Engineer: The target is a glutaredoxin domain-containing protein from Heyndrickxia oleronia: MKITVYSSDTCPHCVSLKKWLKNNQIDYIEKNVKKAKFAEELQNKGIKVIPYMTIEDENTKEVDSFVGFNPKILAERLL

The starting binder is an antibody Fv: VH: QVQLQESGPGLVAPSQSLSITCTVSGFSLSDADINWVRQPPGKGLEWLGMIWGEDFTSYNSALKSRLSISKDNSKSQVFLKMNSLHTDDTARYYCAREDYSALLYWGQGTTLTVSS VL: DIVLTQSPASLSASVGETVTITCRASGNAYNILAWYQQKQGKSPQLLVYSDGRLADGVPSRFSGSGSGTQYSLKINSLQPEDFGSYYCQHHSFLSLTFGGGTKLEIK

Modelled complex:
């Protein structure tokens, strides 16, 4: 399971998501959108709001995506 | 003590270019996200654009062809440039520091009048 | 991008009254919605940010609420210093959008 989070440090929901993941000992790759490369990746995906999180199944390569921070939905998916 | 202060030319003729400087203190500009907002007399607030970190700018799509935002971290200054001025560009211009996906710290603003 | 529609455009009220200003977004704003107060001749001041949180130093008579496309700012027991203009704001990934404003005047 590969988890990627597009975020910034000045986005309240991003801070909450990253804290929730750390508290639940879930590893993730952070793509800080203040770097132009990662901002362009989100623009190309048509994403308008951060945080944006993806979960890739490493076996099937299926990808789930999540916009914003909803801890109930995340707990159902990841815990 | 976060402070932002705008300075600009005050009066400019149509078709010329504008340069406004935002001088900041009390924080490191390299770690900050700065936005520019204007307000025509008696009108509402209009977002112009932002500069994030070192690598990224974004602009109001209606004005993008005329705008440029840049900064000099060593001078603690952010610059707004606007070309091809019209009388409709008459407004008070603000710089503001973004926090919490909102604009927490604002300068006092500087008035630009575009008049022949 | 998201368009924010504020209502009413202007409002008259007396000291001590309770008022509500609304902000309708053209799409889901994900509770990333801020409210500003601007007094005549002054810079805007942040009142409320994401999830209805009050900015530091803002009196508790101000409250923000809403979700999805509908948001409001409520001002309980108006004080003389509360008259002025109010703006809502959403921050999409690459842009900021302001509502058209609401002018709150003394009756």

Where do they meet?

Analyst: The site spans the target's Thr10 to His13, Val33 to Gln43, and a loop around Lys48 to Ile50. The heavy chain faces Thr10, Lys34 and the helix bearing Ala36, while the light chain reaches Pro12, His13, Leu42 and that loop. Numbering is sequential along each chain, not by an antibody scheme. All structures and binding outcomes here are computed, not measured.

Engineer: Is predicted binding worse or better with light Ile32Arg?

Analyst: Far worse. In CDR-L1, Ile32 only grazes the target's His13, Val49 and Ile50. Arginine hydrogen-bonds to His13 and the Ile50 backbone, but those bonds may not repay the cost of confining a long, charged side chain beside nonpolar residues.

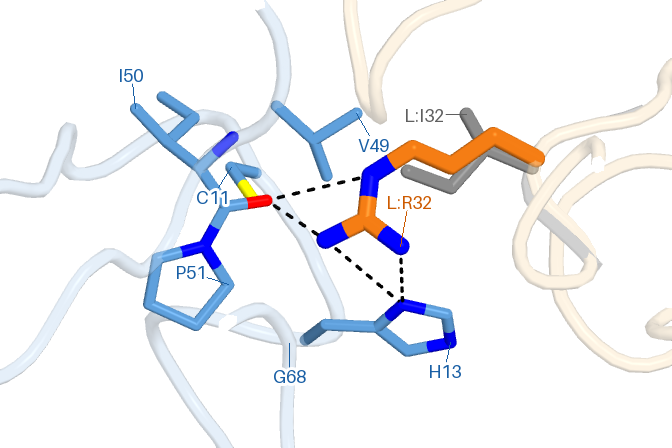
Light Ile32Arg near target His13, Val49 and Ile50, with the old side chain gray, the new one orange and the target's residues blue. Here and below, any dashes link polar atoms that lie close in one sampled model; the discussion ignores those that don't recur across predictions.

Engineer: Say whether light Tyr30Leu raises predicted binding.

Analyst: It doesn't; it lowers it sharply. Tyr30, also in CDR-L1, lies against the target's Val49 and Val67. The leucine variant cannot be placed reliably, so its contacts are unknown. Perhaps those valines need the broad ring.

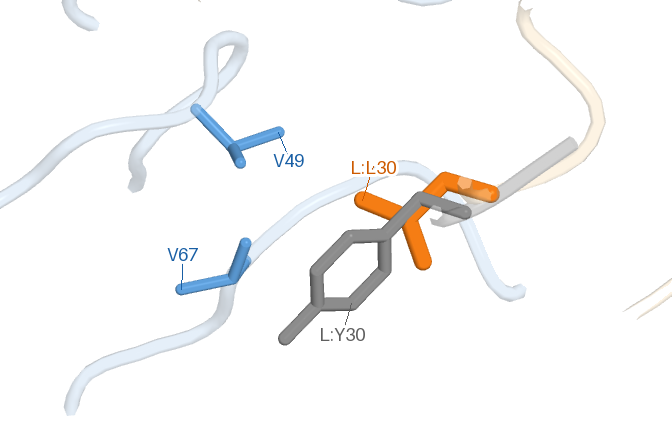
Light Tyr30Leu with target Val49 and Val67.

Engineer: Up, down or flat: how does light Phe93Ile affect modelled binding?

Analyst: Down. From CDR-L3, Phe93 nestles among the target's Val33, Ala39, Leu42, Lys48 and Ile50, with a backbone hydrogen bond to Lys48. Isoleucine keeps the bond and picks up Val49, but loses Val33 and Ala39. It seems too short to span this largely hydrophobic pocket.

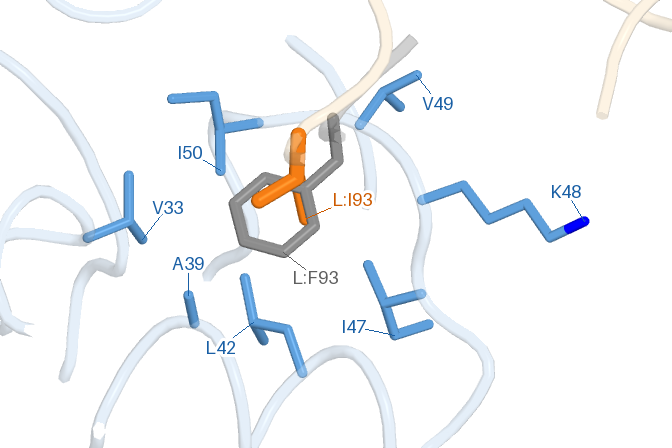
Light Phe93Ile among target Val33, Ala39, Leu42 and Lys48 to Ile50.

Engineer: Does light Ser50Thr make a better or a worse predicted binder?

Analyst: A better one, and it becomes the current lead. Ser50 in CDR-L2 touches the target's Pro12, while threonine also reaches His13. Its added methyl may make the fit a little closer.

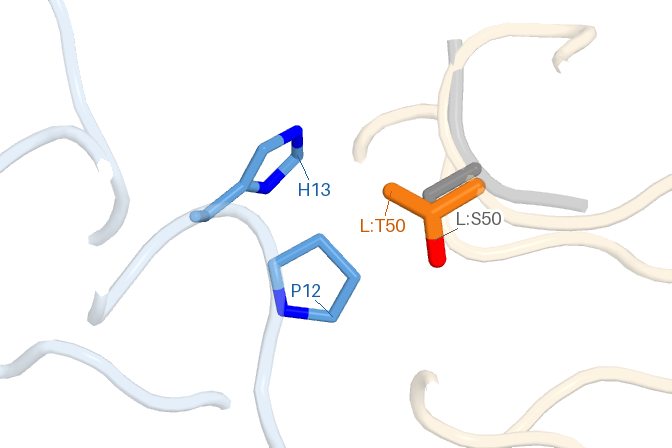
Light Ser50Thr beside target Pro12 and His13.

Engineer: Is the current lead improved by heavy Tyr100His?

Analyst: It appears so in the predictions, and the change is kept. Both residues make the same backbone-to-backbone hydrogen bond from CDR-H3 to the target's Thr10, so the contacts leave the gain unexplained.

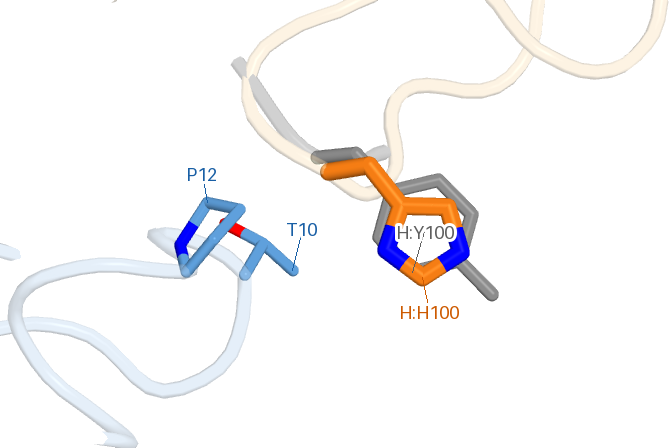
Heavy Tyr100His near target Thr10 and Pro12.

Engineer: Say whether light Ser92Glu hurts or helps predicted binding.

Analyst: Neither, so serine stays. Either side chain at this CDR-L3 position merely brushes the target's Lys48. The opposite charges form no salt bridge, perhaps because water satisfies them just as well.

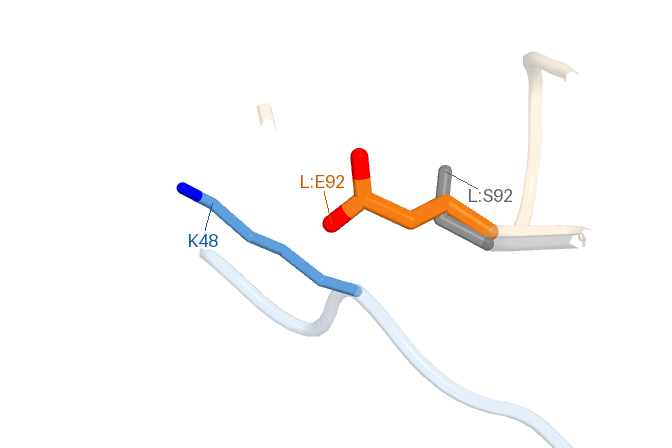
Light Ser92Glu next to target Lys48.

Engineer: Is binding expected to be worse or better with heavy Trp52Leu?

Analyst: Better, and it joins the current lead. Trp52 in CDR-H2 rests on the target's Val33 and Lys34, and leucine keeps only Lys34. However, heavy Glu54 now meets Lys35 and hydrogen-bonds to the Ala36 backbone, and heavy Phe56 gains Glu40. Removing bulk plausibly lets the loop settle against the helix.

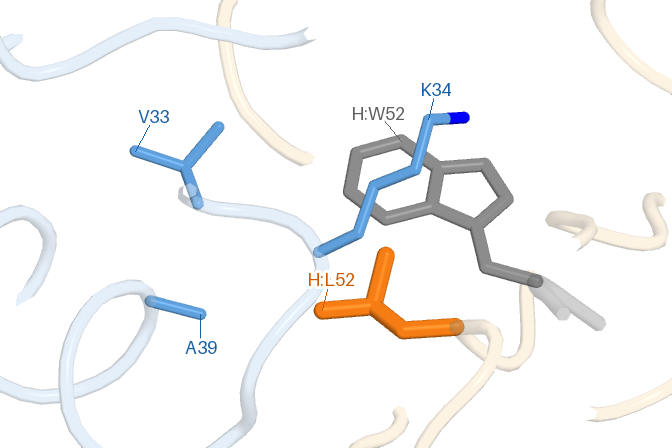
Heavy Trp52Leu with target Val33, Lys34 and Ala39.

Engineer: Does light Phe93Tyr raise modelled binding?

Analyst: No, it lowers it. The ring keeps the same neighbors, but the backbone hydrogen bond to the target's Lys48 disappears. Fitting a polar hydroxyl into this pocket may shift the residue out of position.

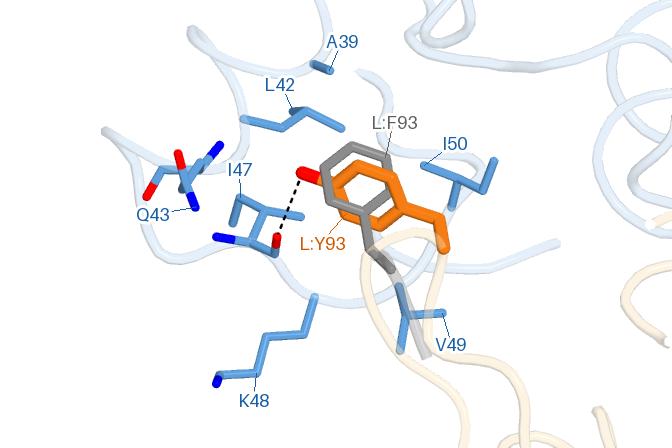
Light Phe93Tyr among target Ala39, Leu42, Gln43 and Lys48 to Ile50.

Engineer: Up, down or flat for light Tyr49Asn?

Analyst: Far down, by prediction. This framework tyrosine leans on the target's Pro12, a natural partner for an aromatic ring, while asparagine holds no lasting contact. Heavy His100 moves onto Pro12 and light Asp1 pairs with Lys48, but CDR-H2 loses contacts with Lys34, Ala36 and Glu40. That suggests the tyrosine helps orient the whole Fv.

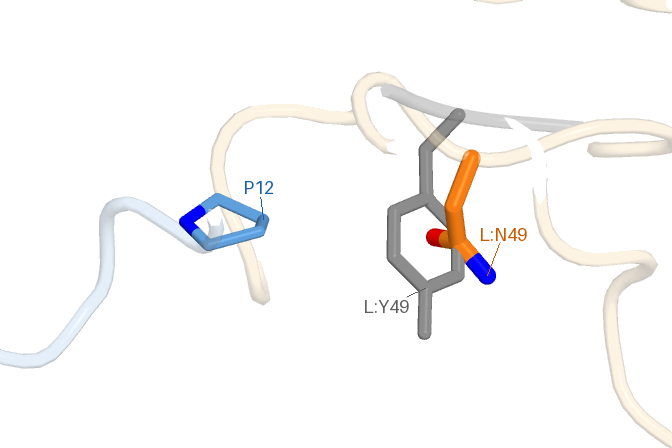
Light Tyr49Asn beside target Pro12.

Engineer: Could you assess whether heavy Glu98Leu gives a better or a worse binder?

Analyst: A worse one, as modelled. Glu98 in CDR-H3 hydrogen-bonds to the target's Thr10 and forms a salt bridge with Lys34. Leucine can do neither, and the bridge from heavy Asp33 to Lys34 goes too. New backbone bonds to Lys34 apparently cannot replace the charge pairing.

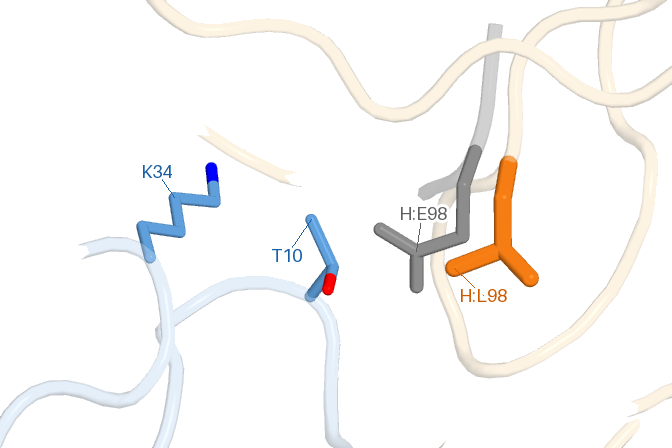
Heavy Glu98Leu with target Thr10 and Lys34.

Engineer: Is the current lead improved by heavy Ser101Met?

Analyst: It appears not; predicted binding worsens. Methionine keeps serine's backbone hydrogen bond to the target's Thr10 and adds contact with Cys11 and Pro12. But heavy Glu98 loses its bonds to Thr10 and Lys34, and heavy Asp99 leaves Thr10. The longer side chain probably displaces its CDR-H3 neighbors.

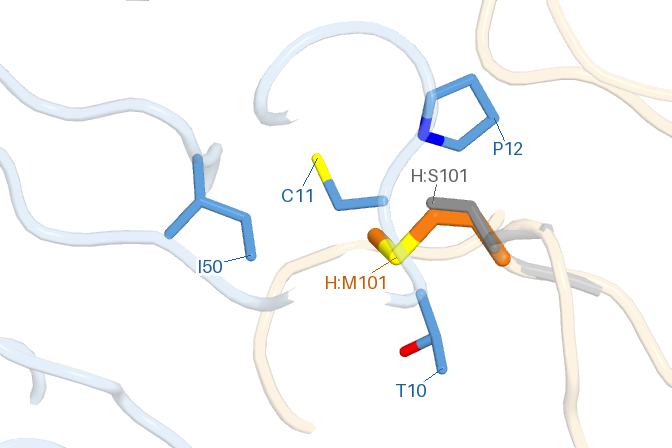
Heavy Ser101Met near target Thr10, Cys11 and Pro12.

Engineer: Does heavy Phe56Trp hurt or help?

Analyst: It hurts predicted binding badly. Phe56 in CDR-H2 lies along the target's helix, over Ala36, Ala39, Glu40 and Gln43. Tryptophan keeps only the alanines, while heavy Glu54 loses its bond to Ala36 and heavy Glu98 lets go of Thr10 and Lys34. The larger ring seems to fit poorly and unseat the heavy chain.

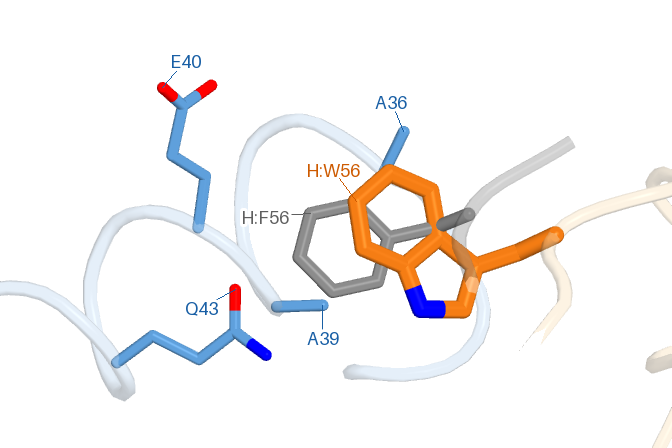
Heavy Phe56Trp against target Ala36, Ala39, Glu40 and Gln43.

Engineer: Is modelled binding worse or better with heavy His100Ser?

Analyst: Much worse. Serine keeps the backbone bond to the target's Thr10 and even touches Pro12, yet heavy Leu52, Glu54 and Glu98 lose contacts with Lys34, Ala36 and Thr10, respectively. Since tyrosine, histidine and serine all make that backbone bond, the side chain may matter by shaping the loop, with a modest ring suiting it best.

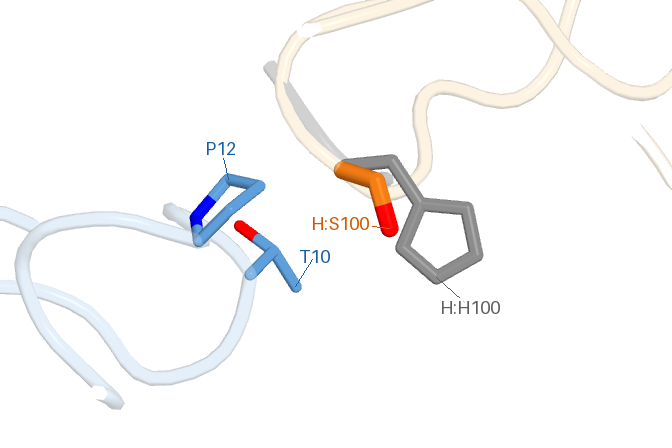
Heavy His100Ser near target Thr10 and Pro12.

Engineer: Say whether the reversal, light Thr50Ser, raises predicted binding.

Analyst: It doesn't; binding is about flat, and threonine stays. Serine keeps the target's Pro12 and gives up His13. The earlier benefit of threonine therefore looks marginal, or dependent on the heavy-chain residues that have since changed.

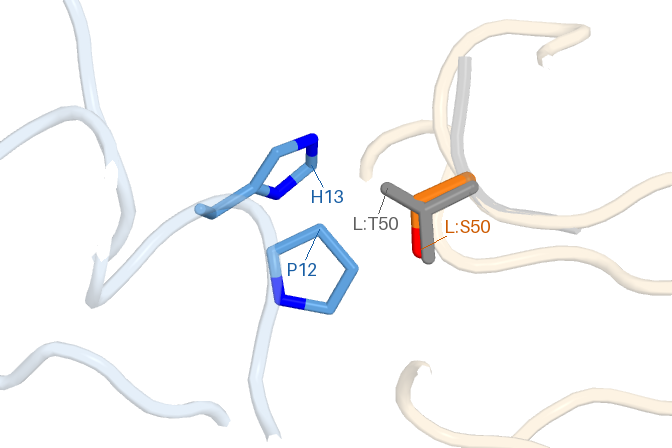
Light Thr50Ser beside target Pro12 and His13.

Engineer: Up, down or flat: what is predicted for heavy Phe56Val?

Analyst: Down. Valine covers the target's Ala36 and Ala39 but falls short of Glu40 and Gln43. As with tryptophan, heavy Glu54 and Glu98 lose their polar bonds. Being hydrophobic seems insufficient without the matching shape.

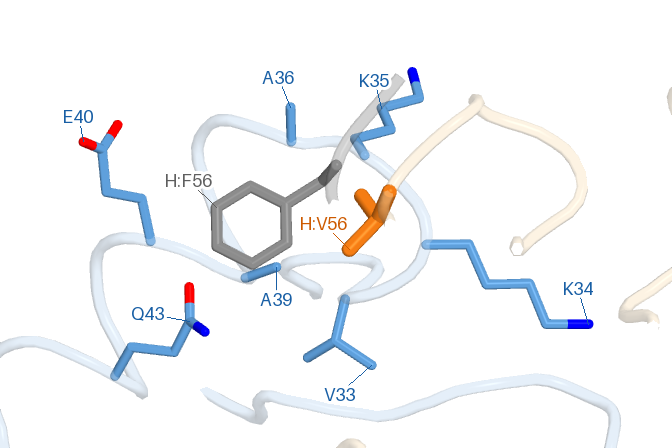
Heavy Phe56Val with target Ala36, Ala39, Glu40 and Gln43.

Engineer: Does heavy Glu98Gln make a better or a worse binder?

Analyst: A worse predicted binder. Glutamine retains the hydrogen bond to the target's Thr10 but cannot form the Lys34 salt bridge. Heavy Glu54 also loses its bond to Ala36, and heavy Phe56 slips off Gln43. Since glutamine is nearly glutamate's shape, this and the leucine result point to the negative charge as what matters.

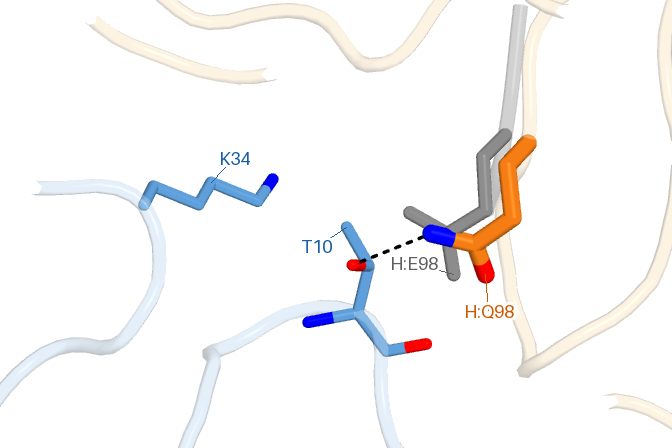
Heavy Glu98Gln with target Thr10 and Lys34.

Engineer: Is the current lead improved by heavy Phe56Gly?

Analyst: It appears not; predicted binding falls steeply. With no side chain, the position has no stable hold on the target's helix, and heavy Glu54 again loses its bond to Ala36. Glycine may also loosen the loop.

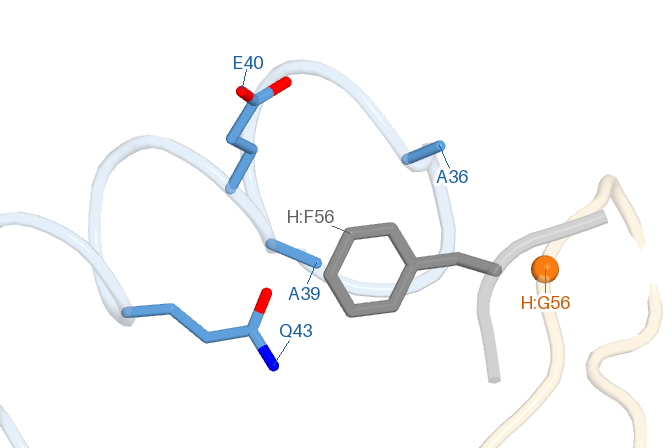
Heavy Phe56Gly near target Ala36, Ala39, Glu40 and Gln43.

Engineer: Which design comes out best overall?

Analyst: The one carrying light Ser50Thr, heavy Tyr100His and heavy Trp52Leu. It is predicted to bind far better than the start, and its interface is modelled with confidence. Its sequence is: VH: QVQLQESGPGLVAPSQSLSITCTVSGFSLSDADINWVRQPPGKGLEWLGMILGEDFTSYNSALKSRLSISKDNSKSQVFLKMNSLHTDDTARYYCAREDHSALLYWGQGTTLTVSS VL: DIVLTQSPASLSASVGETVTITCRASGNAYNILAWYQQKQGKSPQLLVYTDGRLADGVPSRFSGSGSGTQYSLKINSLQPEDFGSYYCQHHSFLSLTFGGGTKLEIK

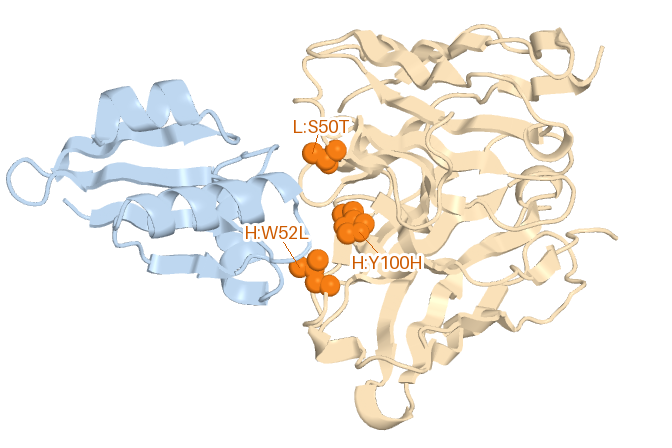
The whole final complex, with the target pale blue, the binder pale orange and the side chains that differ from the start as orange spheres.

Engineer: So what does this target want from a binder?

Analyst: The predictions favor well-fitted aromatic rings: light Phe93 in the pocket between the target's Val33, Leu42 and Ile50, heavy Phe56 along the Ala36 helix, light Tyr49 on Pro12, and light Tyr30 on Val49. They also favor negative charge at the target's Lys34, supplied by heavy Glu98 alongside heavy Asp33.

Around those anchors, moderate size does well. Leucine at heavy 52 appears to let CDR-H2 close in, while histidine at heavy 100 and serine at heavy 101 suit the backbone pairing with the target's Thr10. Light 50 accepts serine or threonine, and light 92 tolerates glutamate without benefit.

The predictions argue against resizing the anchor rings, adding a hydroxyl at light 93, neutralizing heavy 98, shrinking heavy 100 to serine, or putting long side chains at light 32 or heavy 101. A new contact tends not to help when it costs established ones nearby.